# Designing a minibinder against a nucleotidyltransferase domain

The target is a nucleotidyltransferase domain-containing protein from Alphaproteobacteria, and the sequence used may be just one domain of it. The site spans a helix and neighbouring strands, mixing charged side chains with aromatic and aliphatic surfaces.

Target sequence: MTNPARSQLDERVRPKAAKHLRQFSREVNGRFPGQVSKILLFGSRARGDAKSKSDYDVAVVMTAIDDRRAVDHQLADLAYPHILAGVHIRPMSVPASALDGGADRPLIANLKRDGLEVGHGP

Starting binder, a helical protein of 64 residues: MNEELNRLIYKAYTKASRRSKYGEEYALELLYDTILEAAEVAKDDPEEFKEFIKKLKEKLKKIS

Modelled complex:
């Protein structure tokens, strides 16, 4: 699968980081097939005001989350090889329904305002 | 320190560094799970667990 179309992600982060974020997205979709709505970069990296050592905050938006603790542990495990390569991905799960409600939590407000898509479920 | 304990250092750091976004109670539960996993991995080697705790403390200082 080779679709190298340029995106807002490529304009906001360096090529190495974009490659790792896309690979992480593929790994997440492989781990949770049919359960991922979209994968969003947020925070300072998405706004374009990150310092060189800032983490890559990534929200994995999922259609249903039955065991959130297990999912969040598995997401952290998937991020580890990218961290070793210098791309510090900090993932967290977000139920898709949380994005349909009001922005009562700072995370939801950030995702609605600044989220950049780095991956998409089928 | 072995690779599995090193992985758990980064896993714990991820949970602790996201405390305000996860919610404090949930983040502490995830961190606690990770520390228990590390204790089990190192159950036959108290020195390795002491080293894990030392390195985790060093990592966590950078957050607060």
């Amino acid at each position: 699968m080779t679709n190298p179309a340029r995106s807002q992600l490529d304009e906001r982060v360096r090529p190495k980081a974009a490659k790792h974020l896309r690979q992480f997205s593929r790994e997440v979709n492989g781990r949770f097939p049919g359960q991922v709505s979209k994968i969003l970069l947020f925070g300072s990296r998405a706004r374009g005001d990150a310092k060189s050592k800032s983490d890559y905050d990534v929200a994995v938006v999922m259609t249903a989350i039955d065991d959130r603790r297990a999912v969040d542990h598995q997401l952290a495990d998937l991020a580890y090889p990218h961290i070793l390569a210098g791309v510090h991905i900090r993932p967290m799960s977000v139920p898709a329904s949380a994005l349909d409600g009001g922005a009562d939590r700072p995370l939801i407000a950030n995702l609605k305002r600044d989220g950049l898509e780095v991956g998409h479920g089928p | 320190m072995n690779e599995e304990l090193n992985r758990l250092i980064y896993k714990a750091y991820t949970k602790a560094s996201r405390r305000s976004k996860y919610g404090e109670e949930y983040a502490l539960e995830l961190l606690y799970d990770t520390i228990l996993e590390a204790a089990e991995v190192a159950k036959d080697d108290p020195e390795e667990f002491k080293e894990f705790i030392k390195k985790l403390k060093e990592k966590l200082k950078k957050i607060s």

All structures and binding outcomes here come from computation, not measurement. Each trial mutates the template, meaning the best design so far, beginning with the starting binder.

1. Binder K11 lies against target H73 and forms a salt bridge with D77. How does K11L compare with the template? It is predicted to underperform. No reliable binding pose emerges, perhaps because leucine cannot pair with the aspartate's charge.

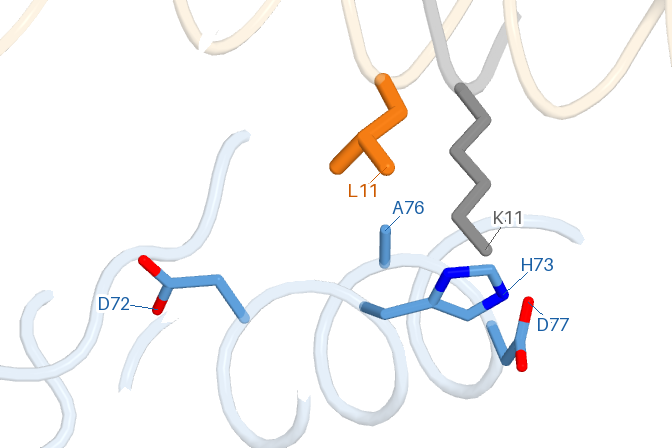
K11L near target H73 and D77, with the old side chain gray, the new one orange and target residues blue. The close-ups each come from a single predicted structure, whose polar contacts are dashed; the discussion ignores those that don't recur across predictions.

2. Binder L30 rests on target R69 and H73. Which binds more strongly, L30S or the template? The template does, by prediction. The variant cannot be placed with confidence, and serine is probably too small and polar to cover that surface.

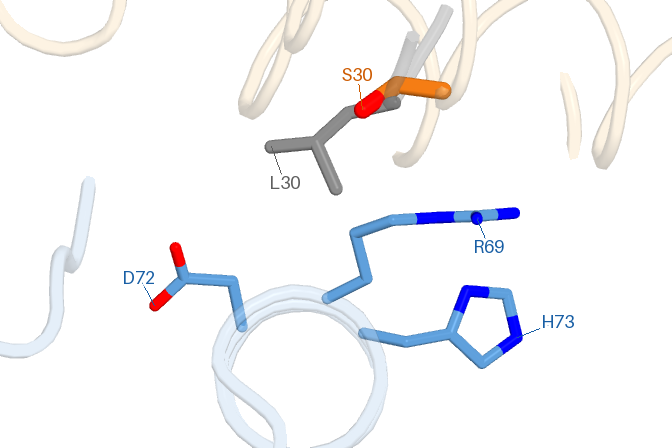
L30S beside target R69, D72 and H73.

3. Binder E29 forms a salt bridge with target R69. Would E29Q bind better or worse? Neither: predicted binding is about the same, and the template stays. Glutamine still leans on R69, suggesting that this charge is dispensable.

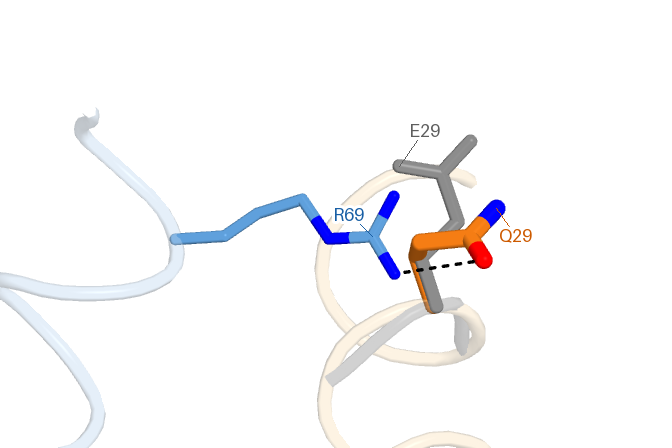
E29Q beside target R69.

4. Binder R7 pairs with target D77 and touches Y80, while binder R18 sits against the like-charged target R90. How would R7W with R18Y change affinity? Computed affinity falls. The pair yields no dependable pose; losing the salt bridge may matter, but the two effects cannot be separated.

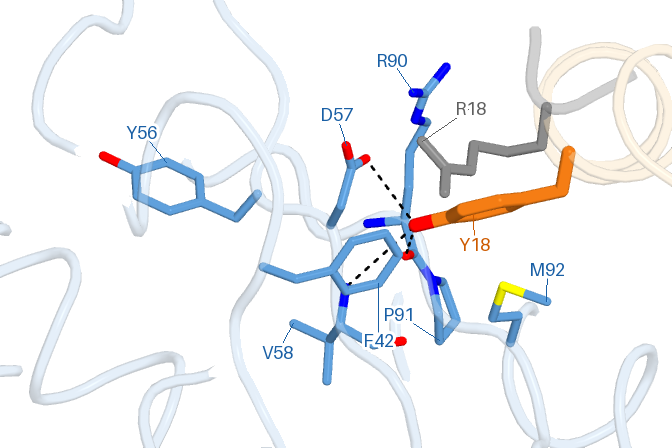
R18Y among target F42, D57, R90 and M92.

5. Binder N6 hydrogen-bonds to target Y80. How does N6E fare? It is predicted to match the template, which is kept. Glutamate only grazes Y80, binder E3 loses its hydrogen bond to that tyrosine, and binder Y22 gains contact with target D72. These hydrogen bonds seem to contribute little.

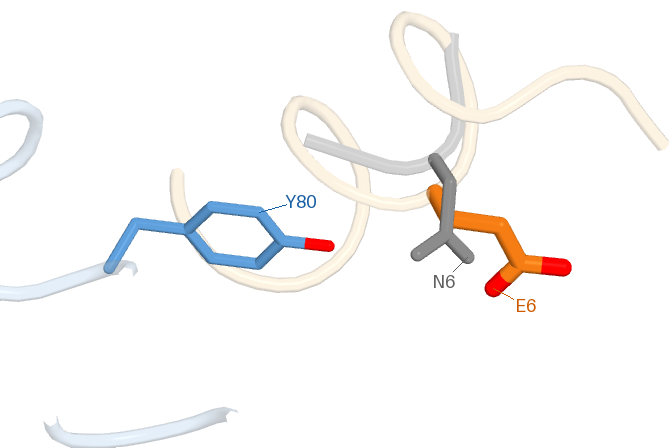
N6E beside target Y80.

6. Binder L30 contacts target R69 and H73. Which ranks higher, L30F or the template? The template is the stronger predicted binder. The variant has no convincing pose, possibly because a rigid ring fits poorly where leucine sits.

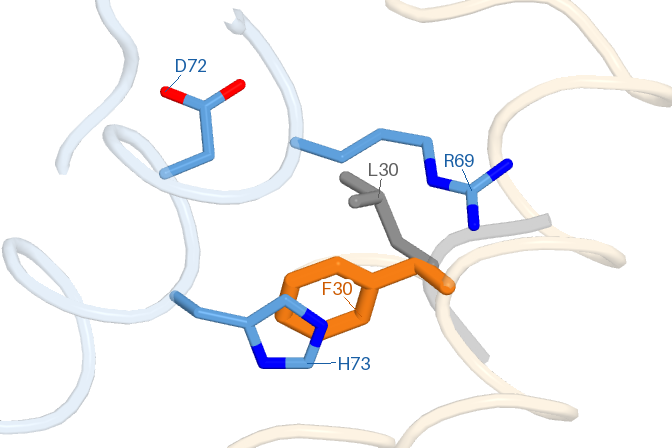
L30F near target R69, D72 and H73.

7. Binder R7 bridges to target D77 and lies along Y80. Would R7L bind better or worse? Worse, according to the prediction, with no settled pose. Leucine, like the tryptophan in trial 4, removes the positive charge, which suggests that pairing with D77 matters.

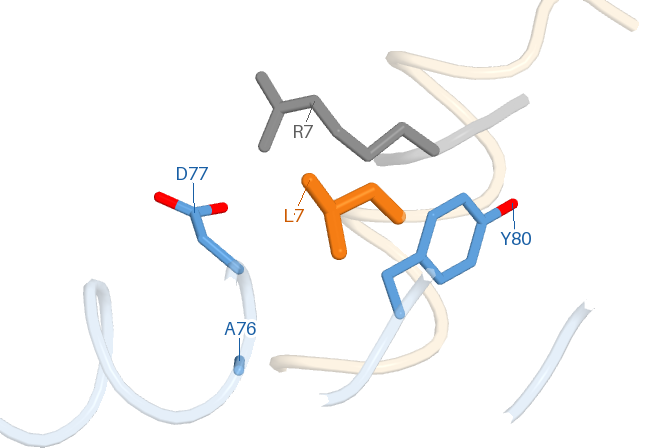
R7L near target A76, D77 and Y80.

8. Binder Y26 nestles against target R68, R69 and D72, hydrogen-bonding to D72 and the backbone of both arginines. What would Y26K do to affinity? Modelled affinity drops. Placement becomes uncertain, and a positive charge beside the arginines may be unwelcome.

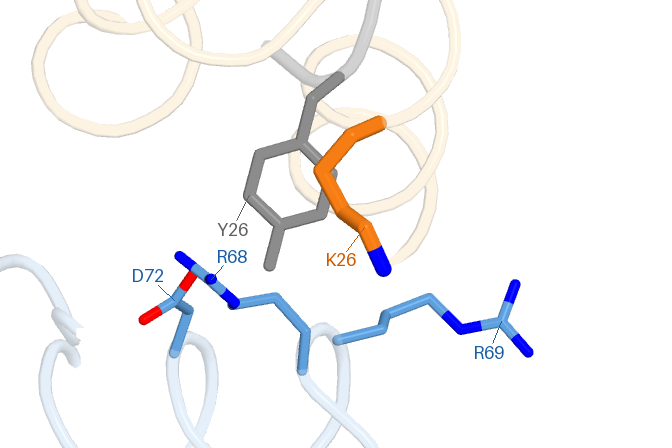
Y26K beside target R68, R69 and D72.

9. Binder N6 hydrogen-bonds to target Y80, and binder L30 meets target R69 and H73. How does N6D with L30I compare? It is expected to underperform the template. No trustworthy pose results. Earlier trials make the altered shape at position 30 the likelier cause, though neither mutation is tested alone.

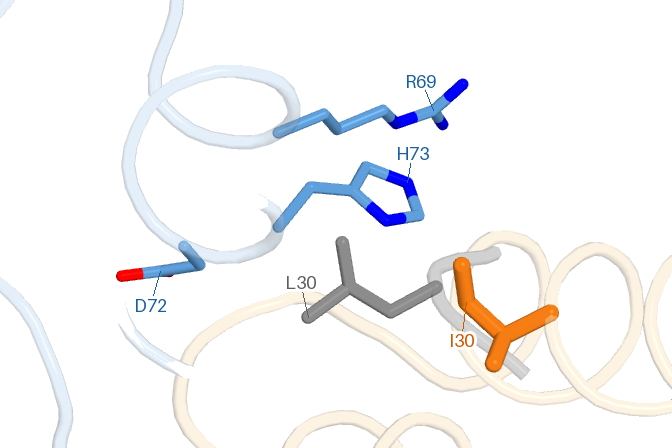
L30I near target R69, D72 and H73.

10. Binder Y26 offers its ring and hydroxyl to target R68, R69 and D72. Which binds more strongly, Y26I or the template? The prediction favors the template. The variant's pose is unresolved; isoleucine may put nonpolar bulk against a charged patch without supplying hydrogen bonds.

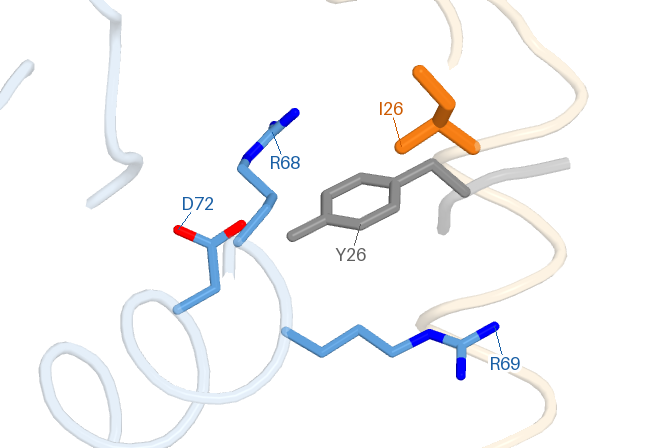
Y26I beside target R68, R69 and D72.

11. Binder Y10 lies on target Y80 and I83, and binder K15 touches target H73. Would Y10K with K15R bind better or worse? Predicted binding is worse, and no clear pose forms. Losing the ring from a hydrophobic patch is a plausible cause, but K15R may contribute.

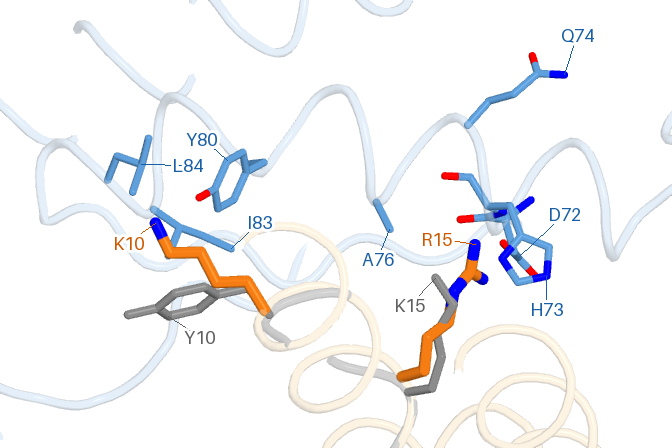
Y10K and K15R laid onto the earlier design's pose, near target H73, A76, Y80 and I83.

12. Binder K11 reaches across target H73 and pairs with D77. How would affinity change with K11Y? It is computed to be lower. The pose is again unreliable, and since neither tyrosine nor leucine is charged, the missing salt bridge is a likely reason.

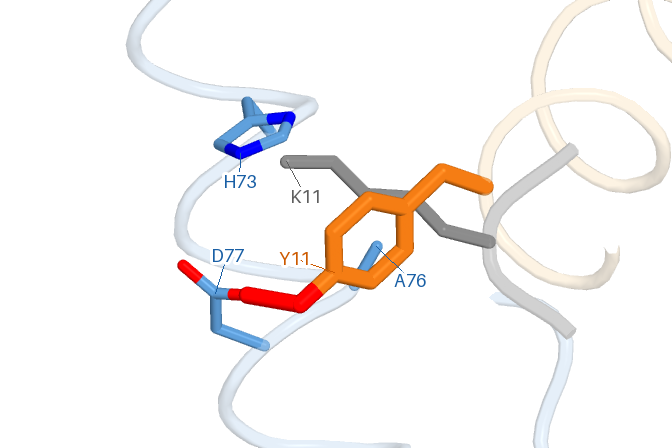
K11Y near target H73, A76 and D77.

13. Binder K15 rests against target H73. How does K15F measure up? It is predicted to outperform the template by a wide margin, and replaces it. Phenylalanine covers target D72, H73 and A76. Binder K11 gains a hydrogen bond to H73, while binder K21 and L30 gain contact with target L107 and D72, respectively. The ring probably fills space beside the small alanine, seating the binder more snugly.

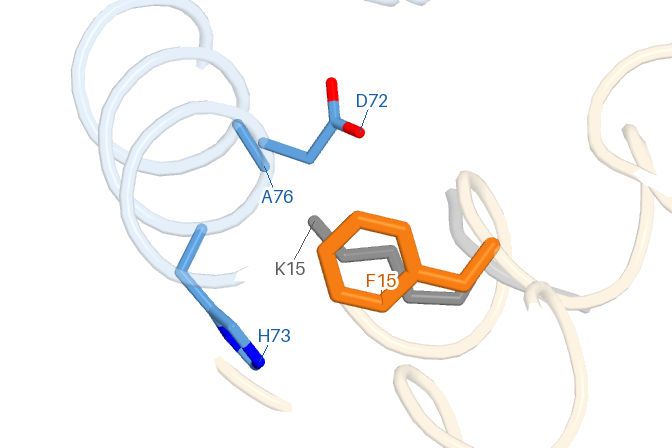
K15F beside target D72, H73 and A76.

14. Binder Y10 contacts target Y80 and I83, while binder K11 engages target H73, A76 and D77. Which is stronger, Y10R with K11E or the template? The template is predicted to bind far more strongly. The variant lacks a credible pose. Glutamate may repel D77 and arginine may suit the hydrophobic patch poorly, but their shares are unknown.

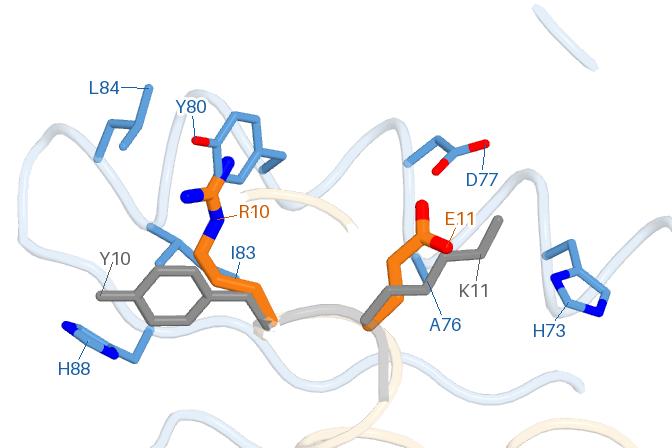
Y10R and K11E laid onto the earlier design's pose, near target H73, D77, Y80 and I83.

15. Binder Y26 still touches and hydrogen-bonds to target R68, R69 and D72. Would Y26S bind better or worse? Better, by prediction, so it joins K15F in the template. Serine makes no lasting target contact. Binder Y13 now meets target D55 and hydrogen-bonds to R90, binder S17 settles against R90, and binder R18 leaves target F42 and D57. Unlike the bulkier lysine and isoleucine, serine may let the binder shift favorably, although those were tried without F15.

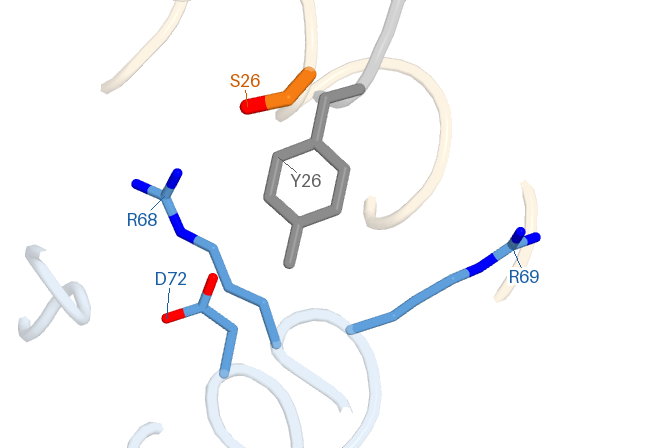
Y26S near target R68, R69 and D72.

16. Binder K21 now pairs with target D57 close to the positive R90, while binder F52, in the third helix, has no stable target contact. What would K21I with F52Y do to affinity? Predicted affinity rises, and both mutations enter the template. Isoleucine just brushes R90, and Y52 stays off the interface. Relief of charge repulsion may help, but neither mutation can be credited alone.

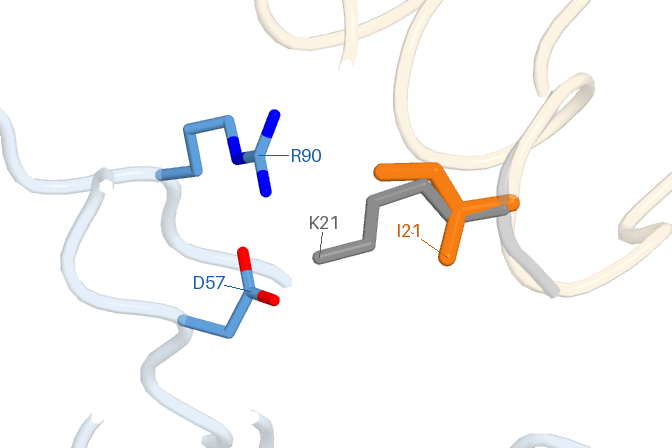
K21I near target D57 and R90.

17. Binder S17 sits against target R90 and hydrogen-bonds to it. How does S17Q compare? It is predicted to fall far short of the template. Glutamine keeps those interactions and adds a hydrogen bond to target D55, but binder Y13 loses its contact with D55 and its hydrogen bonds to both residues. The longer side chain probably displaces Y13.

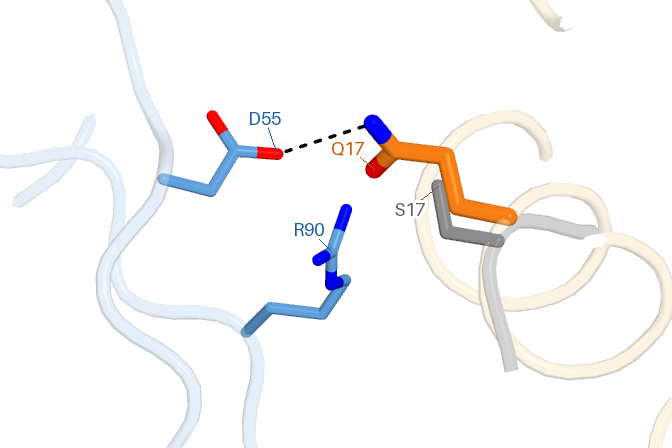
S17Q beside target D55 and R90.

18. Binder R18 now pairs with target D72, touches M92 and lies near the like-charged R68. Which binds more strongly, R18Q or the template? The template, as modelled. Glutamine retains M92 and hydrogen-bonds to the backbone of target P91. Binder Y22 gains hydrogen bonds to target R68 and D72, while binder Y13 loses contacts with target D55 and R90. Those losses and the missing salt bridge may outweigh the gains.

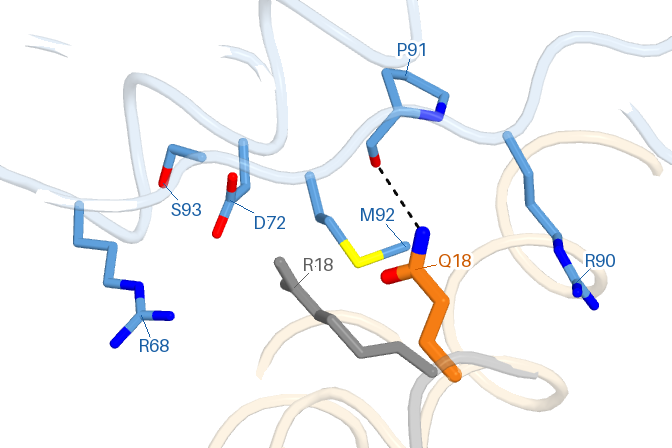
R18Q among target R68, D72, P91 and M92.

19. Binder E24, in a loop, forms a salt bridge with target R105 and touches L107. How would E24W change affinity? Computed affinity is far lower. Tryptophan finds no steady partner, and binder Y22 gives up target F42 and D57 for D72, while binder I21 reaches target M92. The glutamate probably anchors this edge of the interface.

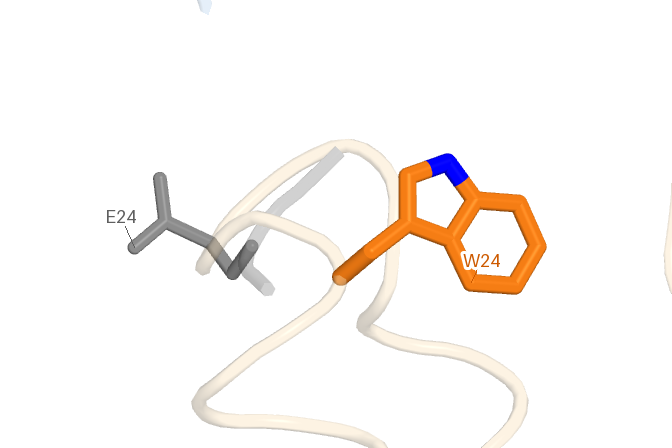
E24W with the old binder laid onto the new pose, where no target residue is close enough to draw.

The best design carries K15F, K21I, Y26S and F52Y. It is predicted to bind far better than the starting binder, with a confidently modelled interface.

Final sequence: MNEELNRLIYKAYTFASRRSIYGEESALELLYDTILEAAEVAKDDPEEFKEYIKKLKEKLKKIS

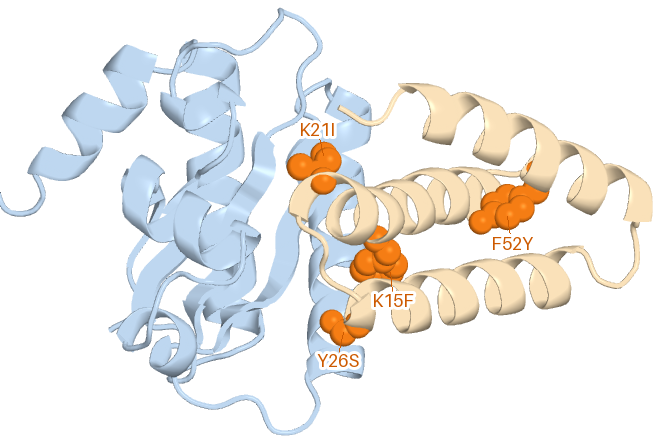
The final complex, with the target pale blue, the binder pale orange and side chains that differ from the start as orange spheres.

The predictions favor a binder whose first helix carries most of the interface. It presents phenylalanine at position 15 to target D72, H73 and A76, and positive side chains at 7 and 11 to target D77. An aromatic residue at 10 probably suits target Y80 and I83, though it is only mutated alongside other positions. A small serine at 17 appears to leave binder Y13 room to reach target D55 and R90, and arginine at 18 pairs with target D72.

Beyond that helix, the predictions favor glutamate at binder position 24 facing target R105, leucine at 30 against target R69 and H73, and, with F15 present, serine at 26. Binder I21 and Y52 are supported only as a pair, while positions 6 and 29 tolerate the similar polar residues tried alone. The changes to avoid are removing the charges that face target D77, D72 and R105, resizing binder L30, and adding hydrogen bonds at the expense of binder Y13's contacts.